Q: The target is the STAS/SEC14 domain-containing protein from Ignavibacteria.
Target sequence: MSYNINYTDEFEYVKAVINGKWPENSAEMHKSILASCKGHAIPKLLIDVEGLEDNPTPLQDFNTIKLMQKLGYEKIHKIAVYDKLKNKNANDIFEGLAFNTNLKMRFFYNEQDALNFLLNK
Starting binder, a minibinder: SRRLERAAAAGDAREALRVIVEEFGNSGGYEVRALVDDVMRSDVPADELADIYGSLRAMVIYHRSRQ

In silico complex, binder last:
């Protein structure tokens, strides 16, 4: 209820646009996003988080990464997270925590750069 | 990190946290400091602190690879 997600199937990838506030327990959100890739042989995700009003804490990021590994996000071919540049310092924390994982996830502050990453340009 | 492993095996969250603060508390990286600060404010079990220790080490390596 603190957020909503609008999905668009772009055939080569799924776009998920999230608006609202980060939930304290993000399990249902991450399950929903993963389920959106059903029917894709090579799942690719563009997750637009520009509409989220706040940033998770570092400990929340740690727990989110563990949840994503448990749910099977490391099997997703590519994940591009698109955000506002003002959130880069917070997103750097997430990237640092994810460094030793097999998440094929990168943060972008320009939508075309995110698409280039997803589509192997 | 034998000290951390012993603390986690004993369920000794205070000792595990002490190890983390001693090793990472003076780190210059804002990502590392932010996680240490958050952990210090939270009631984190010893086994989770052992996992967080591994993540802190990874963040230090990541930070160095960008410099």
């Amino acid at each position: 209820m603190s957020y909503n997600i609008n999905y668009t199937d772009e055939f080569e990838y799924v776009k998920a646009v999230i608006n609202g506030k980060w939930p304290e327990n993000s399990a249902e959100m991450h399950k929903s996003i993963l389920a959106s890739c059903k029917g894709h042989a090579i799942p690719k995700l563009l997750i637009d988080v520009e509409g989220l009003e706040d940033n998770p804490t570092p400990l929340q990021d740690f727990n989110t990464i563990k949840l994503m590994q448990k749910l099977g996000y490391e099997k997703i071919h590519k994940i591009a997270v698109y955000d506002k540049l003002k959130n880069k310092n917070a997103n750097d924390i997430f990237e640092g925590l994810a460094f030793n994982t097999n998440l094929k996830m990168r943060f972008f502050y320009n939508e075309q750069d995110a698409l280039n990453f997803l589509l192997n340009k | 990190s034998r000290r951390l492993e012993r603390a986690a095996a004993a369920g000794d969250a205070r000792e595990a946290l002490r190890v983390i603060v001693e090793e990472f508390g003076n780190s210059g990286g804002y990502e590392v400091r932010a996680l240490v600060d958050d952990v210090m404010r939270s009631d984190v079990p010893a086994d989770e602190l052992a996992d967080i220790y591994g993540s802190l080490r990874a963040m230090v390596i990541y930070h160095r690879s960008r410099q």
Structures and outcomes here are all computed rather than measured, so real binding may not follow these predictions. The first round changes three binder residues together: E31W and D38H in helix 3, and I52W in helix 4. What happens?

A: E31W/D38H/I52W is expected to reduce affinity greatly, so the starting design remains the template. There, binder Glu31 rests on target Asp92 and Ile93 despite sharing Asp92's negative charge. Asp38 hydrogen-bonds to target Thr57 and the backbone of Leu59 while touching Pro58, and Ile52 lies against Phe62. With the edits, the model no longer places the binder reliably. Two bulky tryptophans and a histidine may simply be too much change in size at once, though the round can't say which edit matters most.

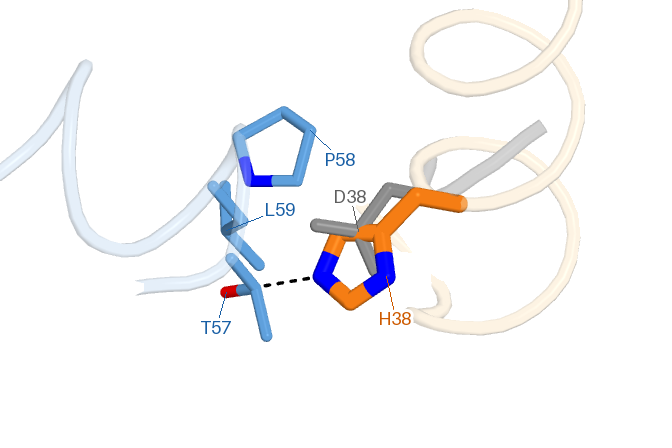
D38H in close-up, with the old side chain gray, the new one orange, and target residues Thr57, Pro58 and Leu59 blue. Each close-up shows one of several predicted models, with close polar atoms joined by dashes; the text counts only contacts that most of the models share.

Q: Next is a single edit in helix 4, A58G. How does the binder fare without that methyl group?

A: A58G is expected to enhance affinity, and it becomes part of the template. Binder Ala58 sits against target Asn100; Gly58 makes only light contact with Gly96, Phe99 and Asn100. The gain therefore doesn't come from more contact at this residue. A smaller residue may suit a spot this close to the target.

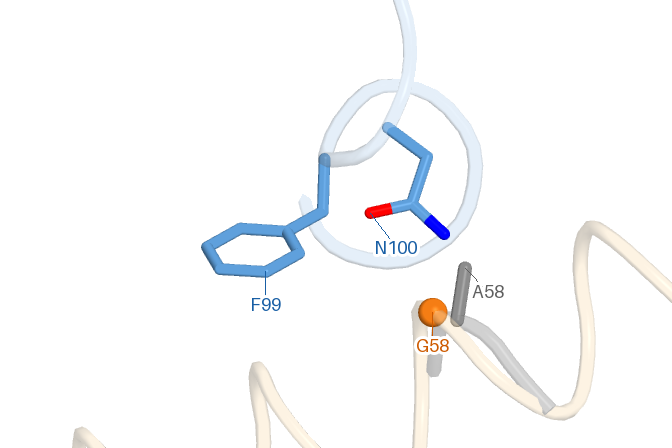
A58G beside target residues Phe99 and Asn100.

Q: Another single edit in helix 4 is I61V, which trims one greasy side chain to a slightly smaller one. What does it do?

A: Affinity is expected to improve with I61V, so the template now carries Val61 as well as Gly58. Binder Ile61 lies against target Phe99, and Val61 does the same. The greasy contact survives the loss of one carbon, but the listed contacts don't explain why the shorter side chain is better.

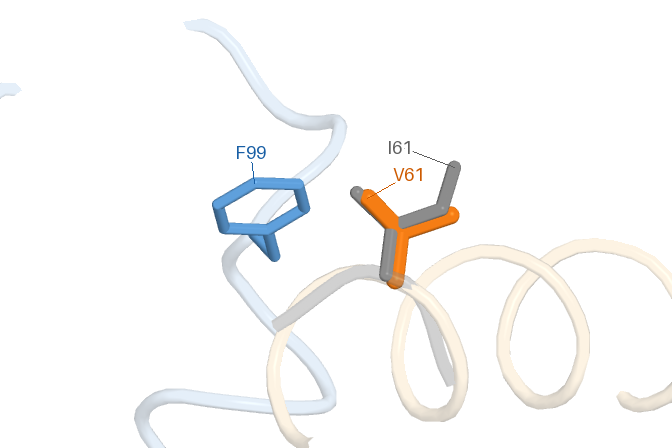
I61V beside target residue Phe99.

Q: This round combines Y30W and D38S in helix 3 with S42H in the loop that follows. What is the prediction?

A: Y30W/D38S/S42H is expected to cause a large loss of affinity, and the template is unchanged. In the template, binder Tyr30 hydrogen-bonds to target Asn89 and Asp92 and rests on both; Trp30 lies against Asn89 and Ile93 instead. Ser38 keeps its contact with Pro58 and its hydrogen bond to the Leu59 backbone, but loses the one to Thr57. His42 settles on Leu59, which Ser42 only grazes, while binder Glu31 lets go of Asp92. These exchanges don't account for so large a drop, nor do they show which edit is responsible.

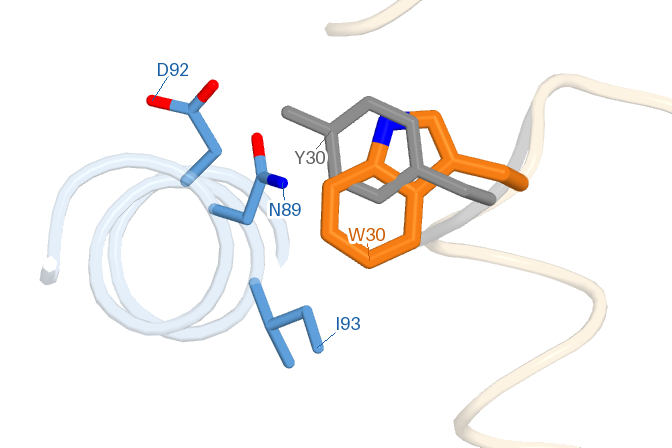
Y30W beside target residues Asn89, Asp92 and Ile93.

Q: What about A34R in helix 3 together with S55D and Y62I in helix 4?

A: A steep fall in affinity is expected from A34R/S55D/Y62I, so none of it is kept. Binder Ala34 touches target Ile93, Ser55 touches Phe62, and Tyr62 hydrogen-bonds to Glu95 while lying across Glu95, Gly96 and Phe99. The model finds no dependable placement for the edited binder. One likely problem is that Arg34 and Asp55 bring charge to places that face greasy Ile93 and Phe62, but Y62I could matter just as much.

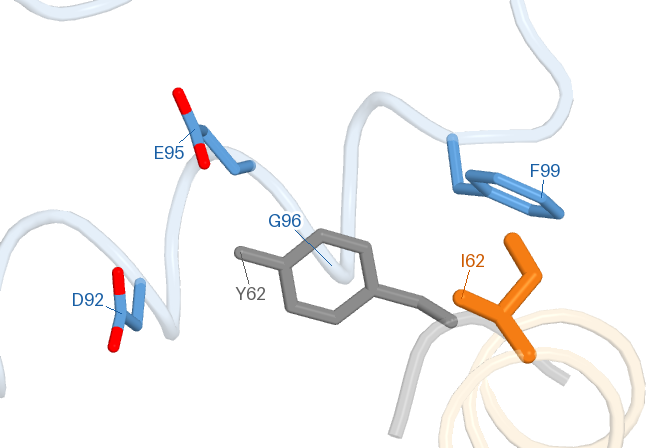
Y62I laid onto the earlier design's pose, with target residues Asp92, Glu95, Gly96 and Phe99.

Q: Position 58 returns with a single edit, G58E. Does a long acidic side chain work there?

A: G58E is expected to reduce affinity greatly, and Gly58 stays in the template. The new Glu58 does hydrogen-bond to target Asn100 and rests on it, where Gly58 makes only light contact. Elsewhere, binder Arg66 loses its salt bridge with Asp92. The added bulk and charge probably cost more than the new hydrogen bond returns.

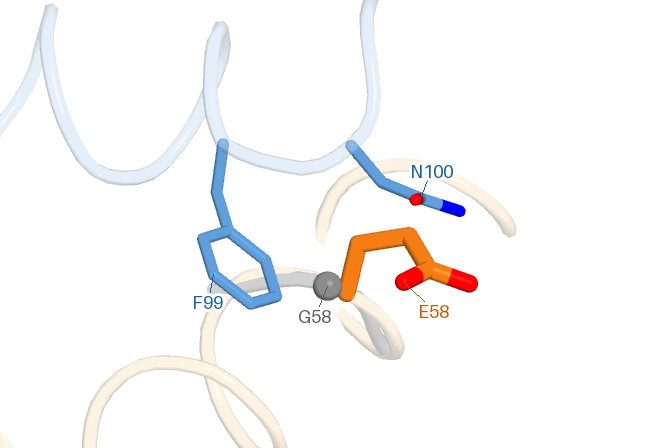
G58E beside target residues Phe99 and Asn100.

Q: Now three edits at greasy contacts: L35I in helix 3, with E48M and I52T in helix 4. What comes of them?

A: L35I/E48M/I52T is expected to weaken binding severely, and the template stands. Binder Leu35 lies against target Pro58, while Glu48 and Ile52 both lie against Phe62. The edited binder has no reliable predicted placement, so its new contacts can't be read. Thr52 is smaller and more polar than isoleucine, which may leave Phe62 with a poorer partner, but the three edits can't be separated.

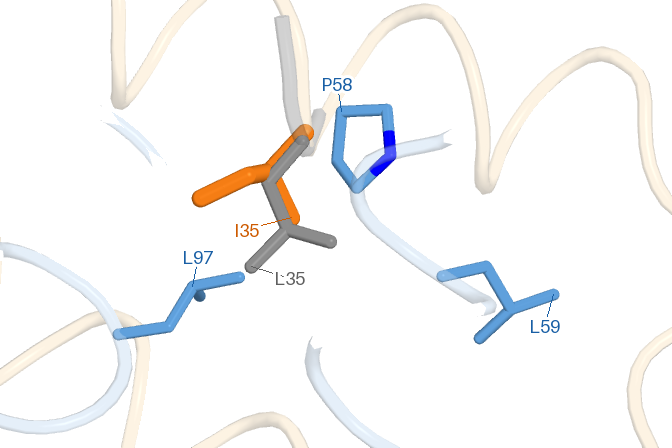
L35I beside target residues Pro58, Leu59 and Leu97.

Q: The next round is E31D in helix 3 with Y62R and R66K in helix 4. Two of these keep the charge and one adds a charge. What is the result?

A: E31D/Y62R/R66K is expected to reduce affinity by a large margin, so the template holds. There, binder Arg66 forms salt bridges with target Asp92 and Glu95 despite nearby Lys88, which is also positive. Tyr62 hydrogen-bonds to Glu95 and covers Gly96 and Phe99. The model can't place the edited binder with any certainty. Arginine lacks tyrosine's aromatic ring, a plausible weakness at position 62, though this round doesn't isolate it.

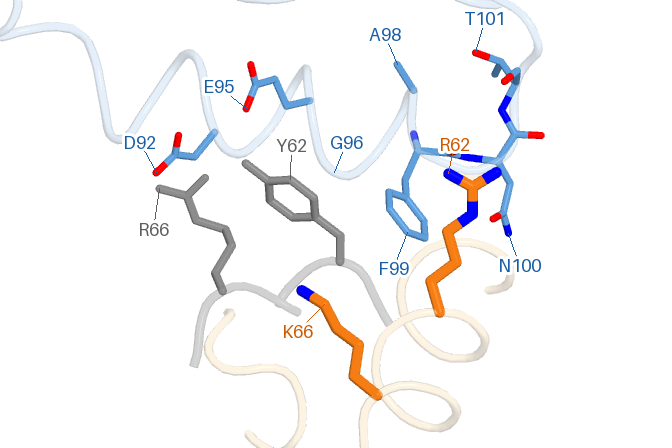
Y62R and R66K laid onto the earlier design's pose, near target residues Asp92, Glu95, Gly96 and Phe99.

Q: D38S in helix 3 is now combined with E48T and H63F in helix 4. How does this set do?

A: D38S/E48T/H63F is expected to enhance affinity, and all three edits enter the template. Ser38 gives up the hydrogen bond to target Thr57 but keeps Pro58 and the Leu59 backbone. Thr48 only skims Phe62, where Glu48 had fuller contact. His63 has no lasting target contact, whereas Phe63 rests on Asp92 and Gly96. Binder Tyr30 gains a hydrogen bond to the Asn89 backbone but leaves Asp92, and Arg66 loses its salt bridge there. The larger, greasier Phe63 may contribute to the gain, but the credit belongs to the set.

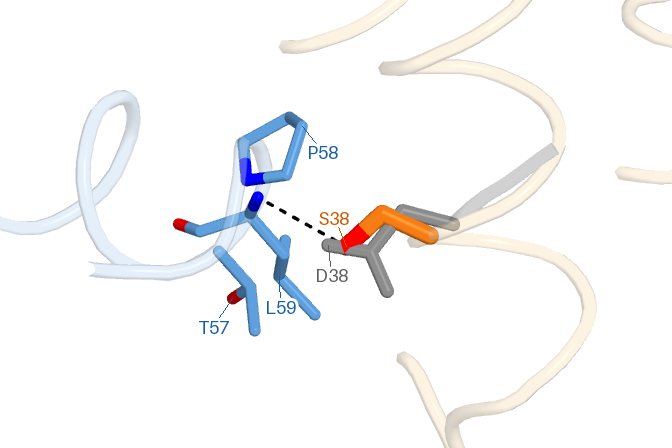
D38S beside target residues Thr57, Pro58 and Leu59.

Q: What follows from A34Y in helix 3 with I52R and Y62Q in helix 4?

A: A34Y/I52R/Y62Q is expected to lower affinity sharply, and the template doesn't change. Binder Ala34 lightly touches target Pro58 and Ile93, Ile52 lies on Phe62, and Tyr62 covers Glu95, Gly96 and Phe99. Once edited, the binder can't be positioned with confidence. Arg52 would put a positive charge where a greasy side chain meets Phe62, a likely mismatch, but the other two edits may share the blame.

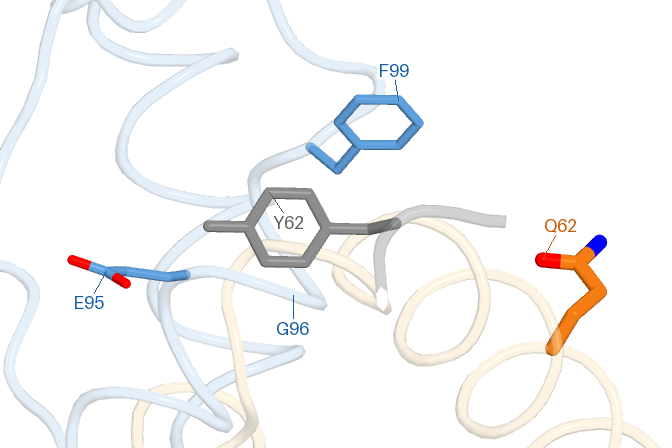
Y62Q laid onto the earlier design's pose, with target residues Glu95, Gly96 and Phe99.

Q: One edit sits in helix 1: L4M. Does it register at all?

A: L4M is expected to leave affinity about the same, so Leu4 stays in the template. Neither Leu4 nor Met4 makes a lasting contact with the target. Swapping one greasy side chain for another away from the interface would plausibly change little.

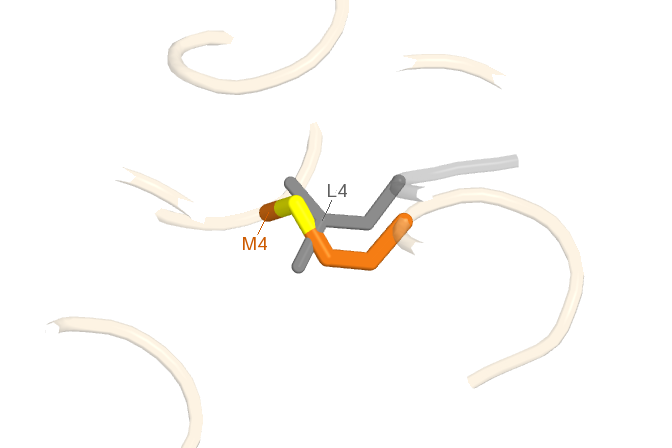
L4M in helix 1, with no target residue close enough to be drawn.

Q: This round joins R14D in helix 2, G29F in the loop before helix 3, and Y30W at the start of that helix. What is predicted?

A: R14D/G29F/Y30W is expected to increase affinity, and all three edits join the template. Binder Tyr30 hydrogen-bonds to target Asn89, both side chain and backbone, and rests on it. Trp30 drops those hydrogen bonds but lies against both Asn89 and Ile93. Its larger aromatic surface may help with greasy Ile93, yet Y30W also appeared in a set predicted to do far worse. Positions 14 and 29 have no lasting target contact before or after, so any contribution from them is unexplained.

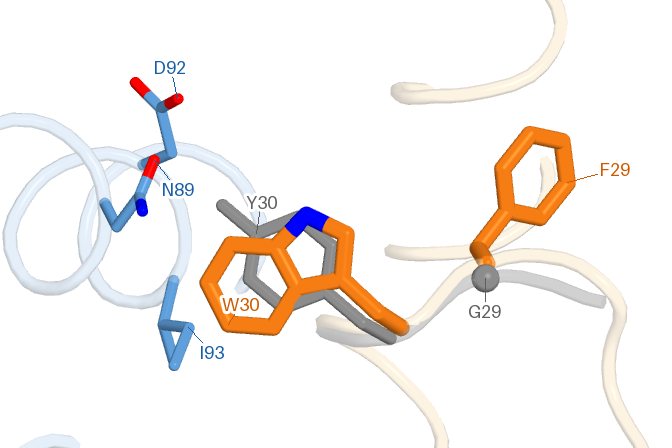
Y30W and G29F, with target residues Asn89, Asp92 and Ile93.

Q: Next come L35F in helix 3, S42V in the following loop, and F63M in helix 4. Where does that lead?

A: L35F/S42V/F63M is expected to reduce affinity, and the template stays put. Phe35 widens its reach from target Pro58 to Leu59, Phe62 and Leu97, and Val42 now rests on Leu59. Binder Met59 also gains Ile93. Against that, Met63 keeps only slight contact with Asp92 and Gly96, and binder Asp51 loses Phe62. Greater greasy contact at position 35 evidently doesn't rescue the set, though the contacts don't identify the harmful edit.

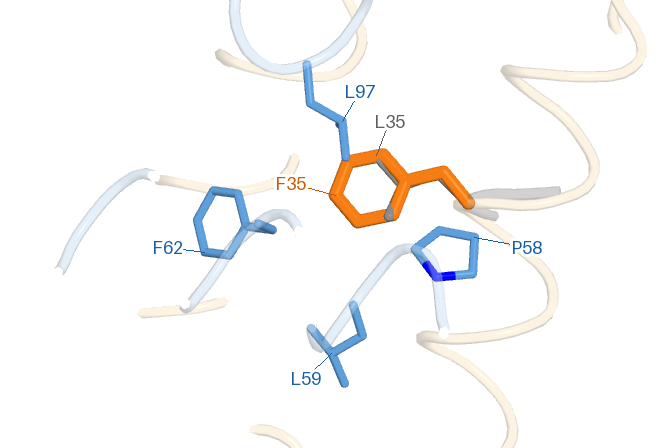
L35F beside target residues Pro58, Leu59, Phe62 and Leu97.

Q: What about L35P in helix 3 with I52L and Y62L in helix 4?

A: L35P/I52L/Y62L is expected to cut affinity greatly, leaving the template as it is. Pro35 touches target Pro58, Ile93 and Leu97, and Leu52 still meets Phe62. Leu62 keeps Phe99 but loses Glu95, including its hydrogen bond, and Gly96. Other binder residues gain: Thr48 meets Phe62, Ser55 meets Leu97, and Arg66 forms a salt bridge with Glu95. Leucine can't replace tyrosine's polar hydroxyl, which may be part of the loss, but proline in a helix is another suspect.

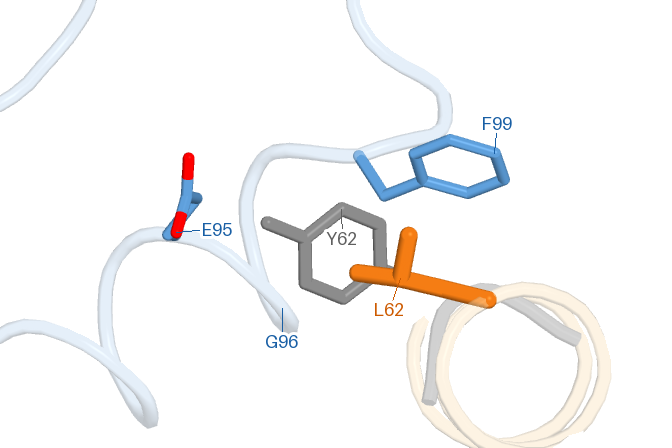
Y62L beside target residues Glu95, Gly96 and Phe99.

Q: A34F and L35M in helix 3 are paired with G54A in helix 4. What does the added bulk do?

A: A34F/L35M/G54A is expected to make little difference to affinity, so the template is retained. Phe34 rests firmly on target Pro58 and Ile93, which Ala34 only grazes. Met35 extends from Pro58 to Leu59, Phe62 and Leu97, while residue 54 touches Asn100 lightly either way. Binder Phe63 trades Gly96 for Asp92, Arg66 gains a salt bridge with Asp92, and Glu31 moves away from that like charge. The contacts don't explain why so many additions bring no net gain.

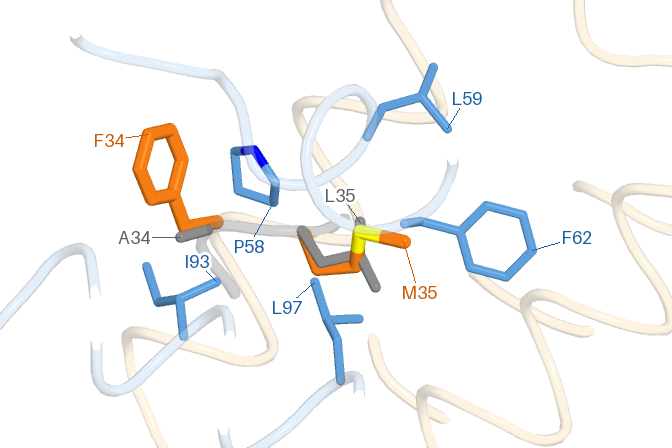
L35M and A34F, with target residues Pro58, Leu59, Phe62, Ile93 and Leu97.

Q: What is expected of E31M in helix 3 with Y62R and F63K in helix 4?

A: E31M/Y62R/F63K is expected to diminish affinity severely, and the template is kept. Met31 sits on target Asp92 rather than Ile93. Arg62 hydrogen-bonds to the Gly96 backbone and still touches Phe99, but loses Glu95. Lys63 has no lasting contact, where Phe63 rests on Gly96. Binder Trp30 gains Asp92, while Met59 loses Gly96 and Val61 loses Phe99. Replacing two aromatic residues with flexible, charged ones may explain much of this, but the round doesn't divide the blame.

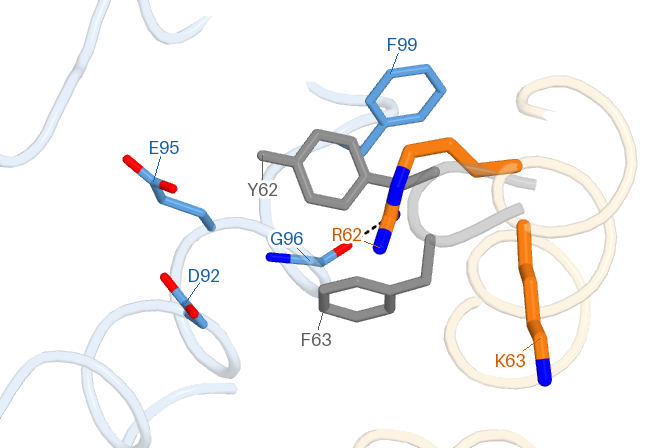
Y62R and F63K, with target residues Asp92, Glu95, Gly96 and Phe99.

Q: Here Y62R stands alone. What does it do without companions?

A: On its own, Y62R is expected to reduce affinity greatly, and Tyr62 stays in the template. Arg62 still lies against target Phe99, but the hydrogen bond to Glu95 and the contacts with Glu95 and Gly96 are gone. Opposite charge alone doesn't secure Glu95 in the model. The loss of tyrosine's aromatic ring probably matters, and here no other edit can be blamed.

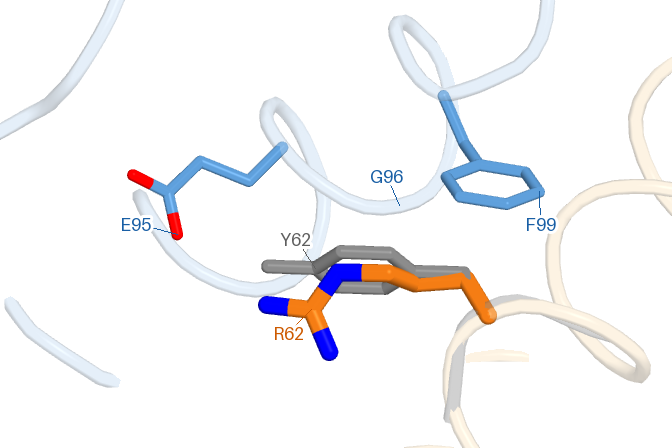
Y62R alone, beside target residues Glu95, Gly96 and Phe99.

Q: And A34L in helix 3, also alone?

A: A34L is expected to reduce affinity, so Ala34 remains. Leu34 rests more fully on target Pro58. Binder Gly54 gains a hydrogen bond from its backbone to Asn100, Phe63 gains Asp92, and Arg66 regains a salt bridge with Asp92. Every listed change is a gain, so the contacts don't explain the loss.

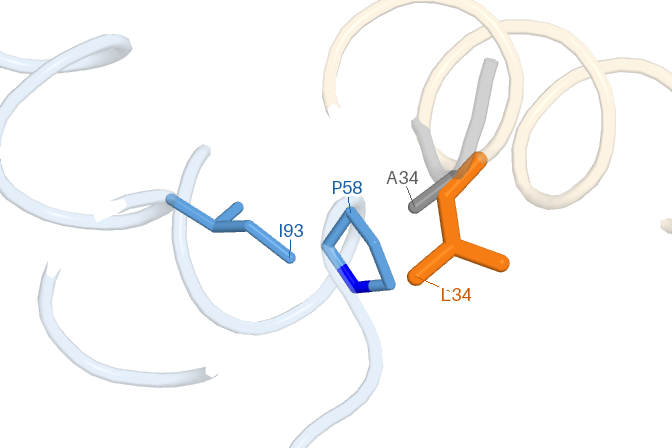
A34L beside target residues Pro58 and Ile93.

Q: Which design is best overall, and what does it carry?

A: The best is the template after R14D/G29F/Y30W, which also holds A58G, I61V and D38S/E48T/H63F. Its affinity is predicted to be far better than the starting design's.
Final binder sequence: SRRLERAAAAGDADEALRVIVEEFGNSGFWEVRALVDSVMRSDVPADTLADIYGSLRGMVVYFRSRQ

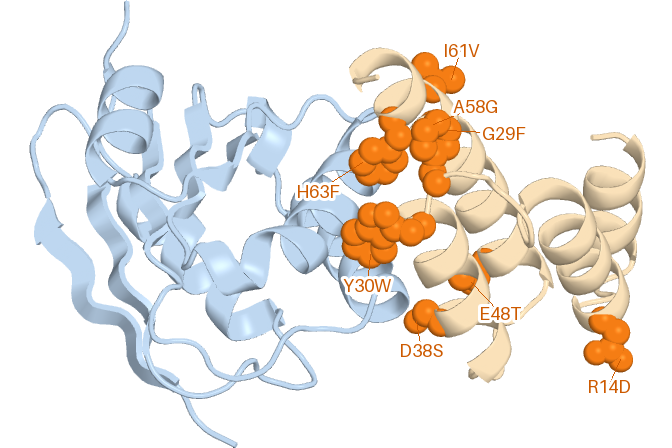
The whole final complex, with the target pale blue, the binder pale orange, and the side chains that differ from the start shown as orange spheres.

Q: What does this target want from a binder?

A: The predictions favor two binder helices, 3 and 4, that set greasy and aromatic side chains against the target, with a few polar contacts. The clearest demand is Tyr62, which meets target Glu95, Gly96 and Phe99. Arginine alone there is predicted to be far worse, and isoleucine, glutamine and leucine appear only in sets that also fall far. Position 58 favors glycine over alanine and disfavors glutamate. Position 61 favors valine against Phe99.

Other lessons are less certain because edits came together. Phe63 arrived in a favorable set, while methionine and lysine there belonged to unfavorable ones. Trp30 against Asn89 and Ile93 suits the final design, despite its earlier poor showing in another set. Ser38 can hold Pro58 and the Leu59 backbone without Thr57, but it too has appeared in both kinds of set. Keeping Ile52 against Phe62 is prudent, since every set replacing it fell far. Leu35 is also worth keeping, as no replacement came with a gain.

What to avoid is charge or extra bulk at position 58, and the loss of tyrosine at 62. Nor should contacts simply be added up: leucine at 34 gains several and is still predicted to be worse.